# Nanobody substitutions at the surface of a Lacticaseibacillus imine deaminase

The target is the reactive intermediate/imine deaminase from Lacticaseibacillus.

Target sequence: MIKRLTSTNAPAPIGSYSAATQIGSVLFTSGQLPFIPESKDIPDGIIAQTKQVMANLNHILVDNGTSFDHVAKTTVYINDLKLLPTFDQVYRSYFHDGFPARTAVLVSELPAQTLLEVDMVAEVPED

Starting nanobody, numbered sequentially along the chain: QVKLQESGGGLVQPGGSLRLSCASSVPVSSIILVGWYRQAPGKQRELVAGIFRGGITDYADSVKGRFTISRDDAKNTVFLQMNSLTTEDTAVYYCNAFNVPNGIGYDYWGQGTQVTVSS

The two are predicted to dock like this:
């Protein structure tokens, strides 16, 4: 059965989607934009926006019983490929024992003129 | 816990140079990203330059070609060389360190050093 999941510490959904869903032991996050949870402000620049996206993803994962160590796949939507090397330097710092599979793709526009959006697929370990 | 101490600020004429230093309480080689930010009166704090542990650098467009960030692991210090200064560079400059222990990102800030560019 599909579980509809929430995260109190990540930005609240602003549309018709759940923060994450789970089927069996597989968790799918929603696409995370670099919104600061309380204020919905967007930090300036790719370094700060990547940090914020990763913080938002971490909250969703941890609130629902998993972590970056259990991520199988990351998908990155970015509005300028020149930003990808800097994104990667921040992104890679969150992984300690190997990296998830990853897709990164150029898109023409992102909501609220943000630079990136990221989603993840993770396993939820058994108790 | 990372503690940072900036130095090297001061008063300089337009066209001049300054070198800022950021001394770290922990090995700079253990820090994922060290950045220089600045804040002019009435403006938001903005990134000026950053250097990652692997040596990749990032610069604000307004300082490209004039400023150079570097690190010296033996001195446990990150430097910002600022050349061809203009009055638009007047601000308090802050050092920032970023690490990710256990999946959580932490930013550590110095107290700042004033740079004033005026005739």
């Amino acid at each position: 059965m599909i579980k509809r999941l929430t995260s109190t510490n990540a930005p609240a959904p602003i549309g018709s989607y759940s923060a994450a869903t789970q089927i069996g032991s597989v968790l799918f996050t929603s696409g995370q934009l670099p919104f600061i949870p309380e204020s919905k402000d967007i930090p300036d620049g790719i370094i700060a926006q990547t940090k914020q996206v990763m913080a938002n993803l971490n909250h969703i994962l941890v609130d629902n019983g998993t972590s970056f160590d259990h991520v199988a796949k990351t998908t990155v939507y970015i509005n300028d490929l020149k930003l990808l090397p800097t994104f990667d330097q921040v992104y890679r710092s969150y992984f300690h024992d190997g990296f998830p599979a990853r897709t990164a793709v150029l898109v023409s526009e992102l909501p609220a003129q943000t630079l990136l959006e990221v989603d993840m697929v993770a396993e939820v370990p058994e108790d | 816990q990372v503690k940072l101490q900036e130095s090297g600020g001061g008063l300089v004429q337009p066209g001049g140079s300054l070198r800022l230093s950021c001394a770290s309480s922990v090995p700079v080689s253990s820090i994922i990203l060290v950045g220089w930010y600045r804040q002019a009166p009435g403006k938001q704090r903005e990134l000026v330059a950053g250097i990652f542990r692997g040596g990749i650098t990032d610069y604000a467009d307004s300082v490209k070609g004039r400023f150079t960030i570097s690190r010296d692991d033996a001195k446990n210090t990150v430097f910002l060389q600022m050349n061809s200064l203009t009055t638009e560079d007047t601000a308090v400059y802050y050092c920032n360190a970023f690490n990710v222990p256990n999946g959580i990102g932490y930013d550590y800030w110095g107290q700042g050093t004033q740079v004033t560019v005026s005739s």

All structures and binding effects described here are computed estimates that only experiments could confirm.

## The CDR3 base and CDR2

The first mutant, F98->L, ranks far worse than the starting design. In the binder's CDR3, F98 lies against target K51 and Y94, where an aromatic ring can meet both the aliphatic stem of the lysine and the tyrosine ring. With leucine, the calculation finds no reliable binding arrangement, which suggests that a smaller, nonaromatic side chain cannot do the same job.

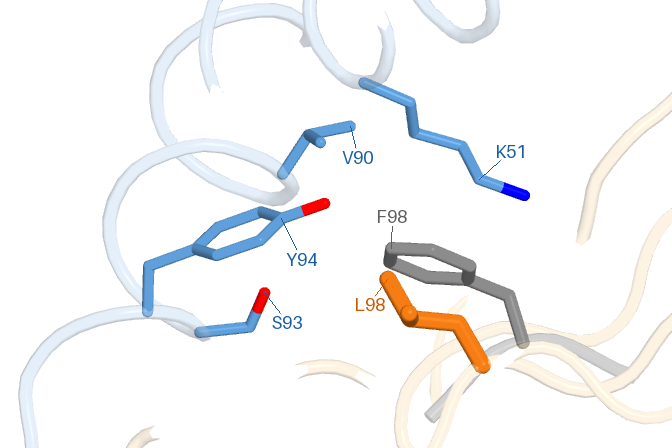
F98->L beside target K51, V90, S93 and Y94, with the old side chain in gray, the new one in orange and target residues in blue. Each close-up shows one of several predicted models, with close polar atoms joined by dashes; the text counts only contacts that most of the models share.

R53->V/G54->S is favored by the calculation over the starting design. Neither arginine nor valine at CDR2 position 53 keeps a consistent contact with the target, and neither does G54, but the new serine forms a hydrogen bond with target Q89. A small hydroxyl group suits the glutamine amide and may explain the gain, although the two substitutions are not tested separately. Both are carried forward, and this mutant becomes the current lead.

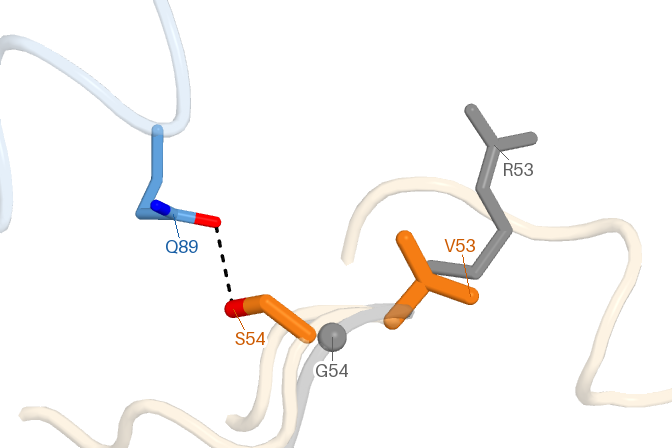
R53->V/G54->S with target Q89.

With F52->L, predicted affinity is much lower than for the current lead. The CDR2 phenylalanine covers target I47, T86, Q89 and V90, a helical patch with considerable nonpolar surface. Leucine no longer reaches T86, while binder S54 loses its hydrogen bond to Q89 and binder D58 its packing against T86. New contacts appear, from binder L47 to target A48, binder I56 to target T86, and binder D58 to the backbone of target I46. They do not compensate, perhaps because the ring is needed to seat the loop.

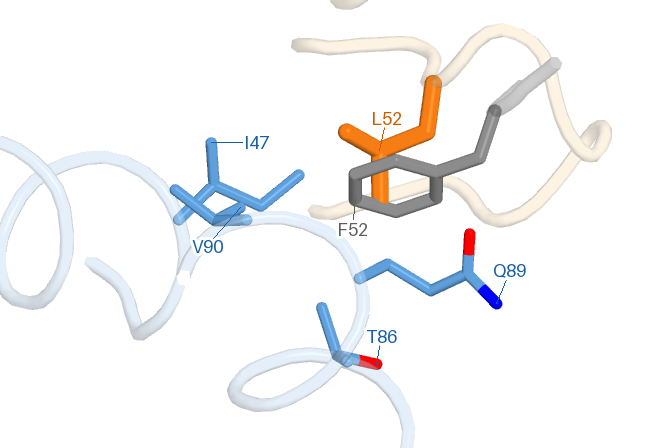
F52->L with target I47, T86, Q89 and V90.

The calculation strongly disfavors F98->I relative to the current lead. The phenylalanine's contacts with target K51 and Y94 give way to a complex that cannot be modelled with confidence. Isoleucine is hydrophobic, like leucine, so the shared result suggests that this position also needs the size or flat shape of a ring.

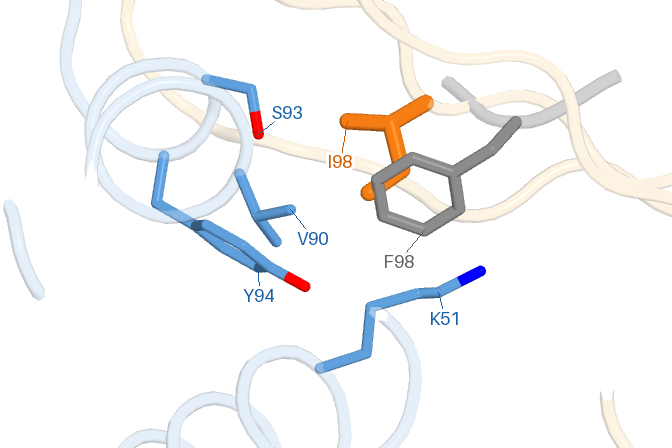
F98->I with target K51, V90, S93 and Y94.

## CDR1 and the CDR2 surface

I32->L is expected to reduce affinity sharply from that of the current lead. Both isomers rest against target S93 from CDR1. In the mutant, binder framework residue L47 gains contact with target I47, and binder E46 comes close to target D44, a pairing of like charges. Repulsion or the loss of a β-branched shape could contribute, but the contacts do not clearly explain so large an effect.

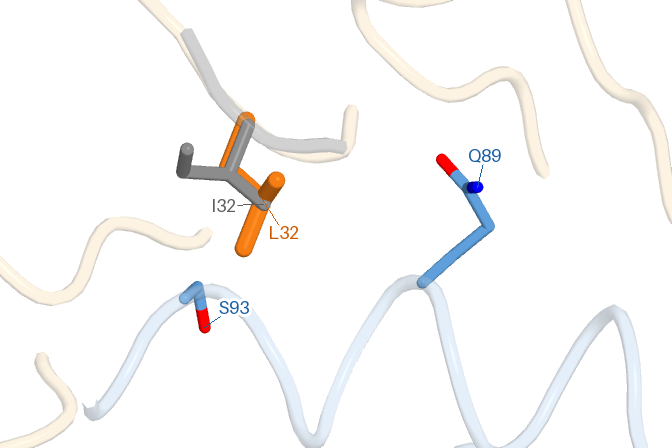
I32->L with target Q89 and S93.

I56->V ranks about level with the current lead and is not retained. Valine preserves the isoleucine's contact with target Q89, so the extra carbon of isoleucine appears to contribute little at this CDR2 position.

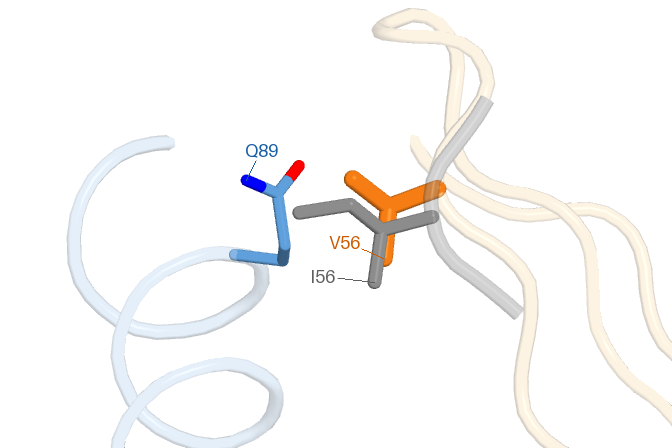
I56->V with target Q89.

Predicted affinity is also essentially unchanged by D58->N, and the current lead keeps its aspartate. Binder D58 lies against target I47 and T86 and hydrogen bonds to the threonine. Asparagine gives up the packing with T86 but keeps both the hydrogen bond and the I47 contact. Since either side chain can pair with a hydroxyl, the negative charge seems dispensable.

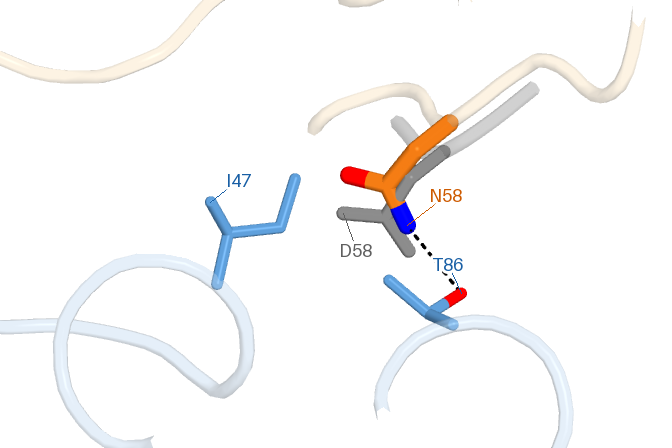
Binder substitution D58->N with target I47 and T86.

F52->M ranks far below the current lead. Where phenylalanine spans target I47, T86, Q89 and V90, methionine yields no dependable model of the complex. Taken with the leucine result, this suggests that the patch needs a broad, rigid ring, which a flexible nonpolar chain does not replace.

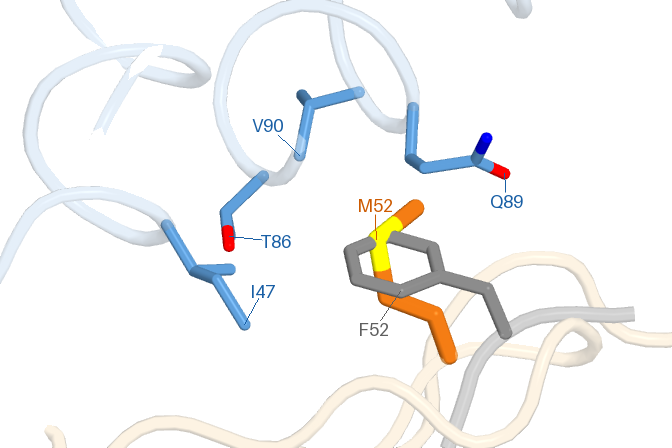
F52->M with target I47, T86, Q89 and V90.

## Along CDR3

P101->R is expected to enhance affinity over the current lead. The proline only grazes target H96, and the arginine has no persistent partner on the target. Nearby, however, the backbone of binder G103 gains a hydrogen bond to target N58. Proline restricts backbone geometry, so its removal may let CDR3 settle into a more suitable shape. The substitution is carried forward, making this mutant the current lead.

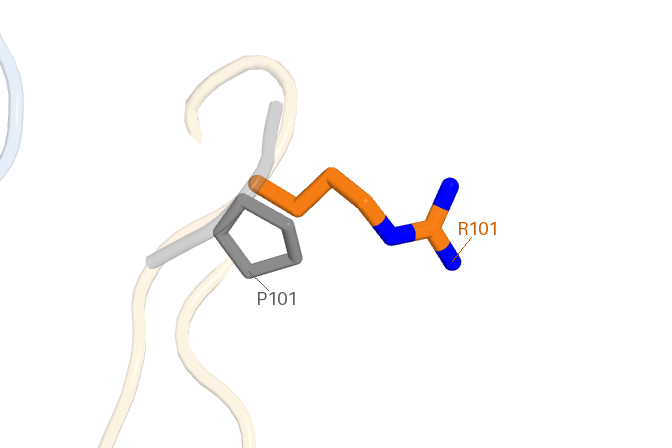
P101->R, with no target residue near enough to be drawn.

For G103->D/G105->A, predicted affinity is lower than for the current lead. Position 103 trades its backbone hydrogen bond with target N58 for contact with target F68, a poor chemical match for a carboxylate. Position 105 only brushes target Y94, whether it is glycine or alanine. Binder F98, whose contact in the current lead is with target K51, also reaches V90 and Y94, but this does not offset the loss. Removing the glycines may constrain the loop, although the cost cannot be assigned to either substitution.

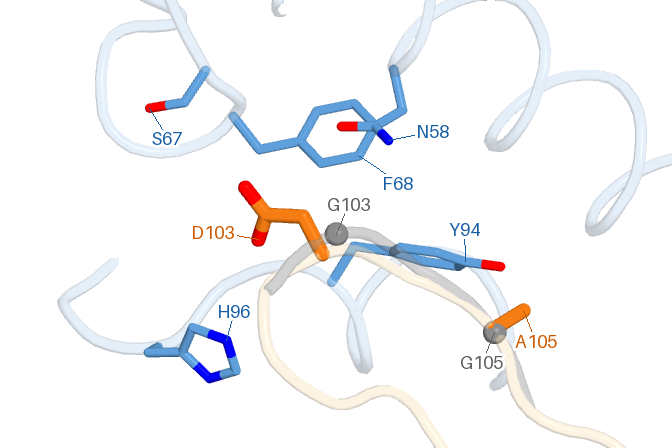
G103->D/G105->A with target N58, S67, F68, Y94 and H96.

F98->L/N102->A is heavily disfavored against the current lead. Leucine keeps the contact with target K51, and position 102 remains at the fringe of target N58. Binder L47 gains contact with target I47, while binder G103 loses its hydrogen bond to N58. Because F98->L alone is already very costly in the starting design, the missing ring is the likelier cause, and the effect of N102->A remains unknown.

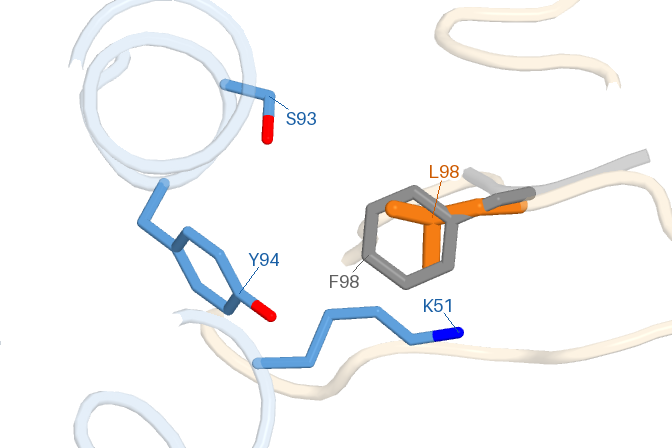
The F98->L substitution with target K51, S93 and Y94.

V100->F ranks much worse than the current lead. Phenylalanine touches target S93 and Y94 just as valine does, but binder D58 loses contact with target I47 and binder G103 loses its bond to target N58. The larger side chain finds no new partner and may push the binder out of position, implying that space here is limited.

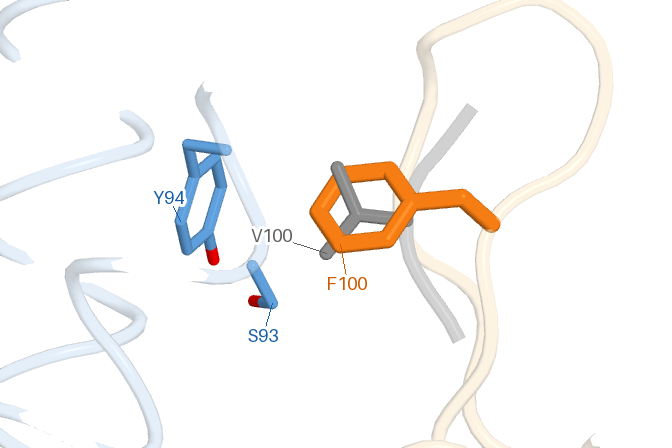
V100->F with target S93 and Y94.

## Across the binding loops

I56->F/G103->K leaves predicted affinity about equal to that of the current lead, and neither substitution is retained. In CDR2, F56 extends the isoleucine's contact with target Q89 to P85 and T86, while binder D58 gains a hydrogen bond to T86 and loses contact with target I47. In CDR3, K103 gives up the backbone bond to target N58. It instead lies against target F68, forms a salt bridge with target D69 and hydrogen bonds to the backbone of target Y94. Gains and losses may cancel, and exposed salt bridges often contribute little because water solvates both charges well.

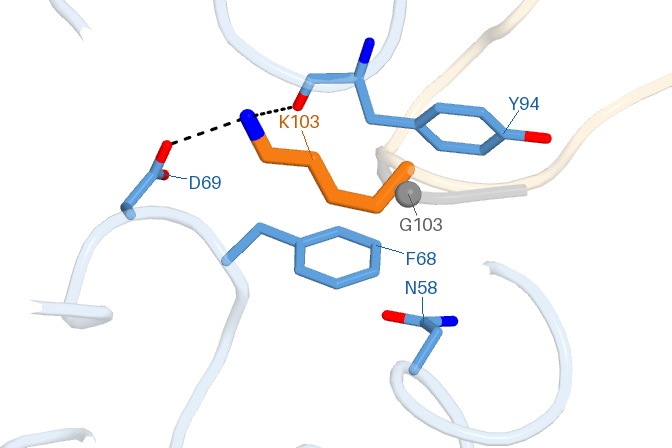
The G103->K substitution with target N58, F68, D69 and Y94.

A large drop in predicted affinity from the current lead accompanies I32->Y/V100->H. Y32 keeps the contact with target S93, reaches target Q89 and hydrogen bonds to its backbone. H100 still touches S93 and bonds to its backbone, but loses the valine's contact with target Y94. The hydrogen bonds from binder S54 to Q89 and from binder G103 to target N58 both disappear. In the framework, binder Q44 meets target D41, binder L47 meets target I47, and binder E46 approaches the like-charged target D44. These changes suggest that the bulkier side chains shift the whole binder, though their separate effects are unresolved.

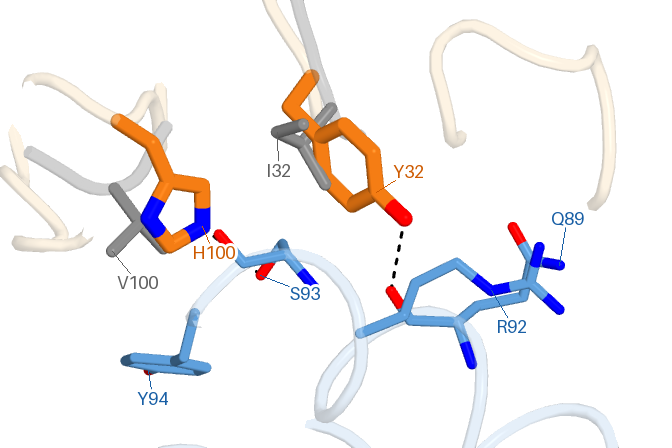
I32->Y/V100->H with target Q89, R92, S93 and Y94.

I32->V/I56->F/F98->W ranks better than the current lead. V32 keeps the contact with target S93, and F56 again adds target P85 and T86 to Q89. W98 extends the phenylalanine's contact with target K51 to V90, S93 and Y94. Binder D58 gains a hydrogen bond to T86, while binder F52 loses contact with that residue. A broader ring at 98 is a plausible source of the gain, consistent with the poor results for leucine and isoleucine, but no mutant isolates it. All three substitutions are carried forward.

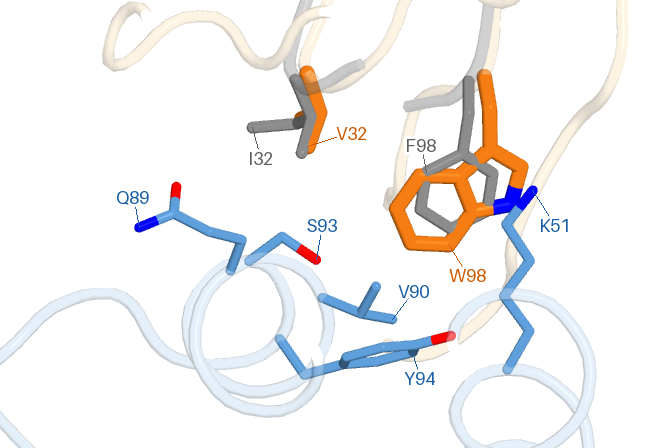
F98->W and I32->V with target K51, Q89, V90, S93 and Y94.

## The interface as a whole

The best design overall carries I32->V/R53->V/G54->S/I56->F/F98->W/P101->R. It ranks far better than the starting nanobody, and its interface is predicted with confidence.

Final sequence: QVKLQESGGGLVQPGGSLRLSCASSVPVSSIVLVGWYRQAPGKQRELVAGIFVSGFTDYADSVKGRFTISRDDAKNTVFLQMNSLTTEDTAVYYCNAWNVRNGIGYDYWGQGTQVTVSS

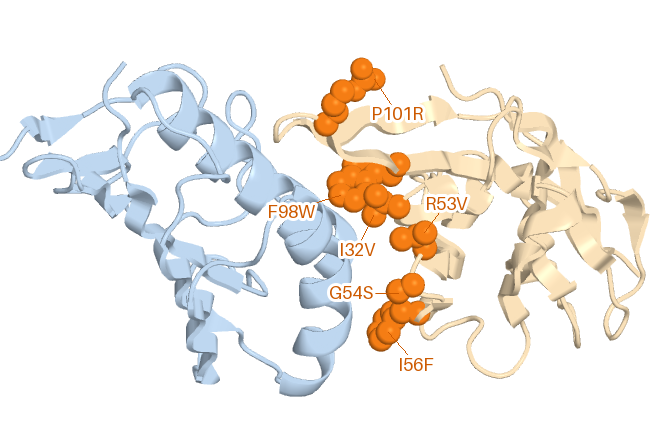
The whole final complex, with the target in pale blue, the binder in pale orange and side chains that differ from the start as orange spheres.

On this largely helical site, the predictions favor aromatic side chains at binder positions 52 and 98. F52 covers target I47, Q89 and V90, with binder L33 also resting against I47, while W98 spans target K51, V90, S93 and Y94. Beside target S93, compact β-branched residues are favored: valine or isoleucine at binder position 32 and valine at 100. Position 56 is more tolerant, accepting valine, isoleucine or a phenylalanine that reaches target P85 and T86.

The favored polar contacts come from a serine at binder position 54 facing target Q89, aspartate or asparagine at 58 facing target T86, and the backbone of G103 facing target N58. Arginine is preferred to proline at 101, apparently for indirect reasons. The calculations argue against aliphatic replacements for the rings at 52 and 98, leucine at 32, bulky rings at 100, and the paired replacement of glycines 103 and 105 with aspartate and alanine. They also caution against judging a mutant by its new hydrogen bonds or salt bridges alone, since these can come at the expense of existing contacts.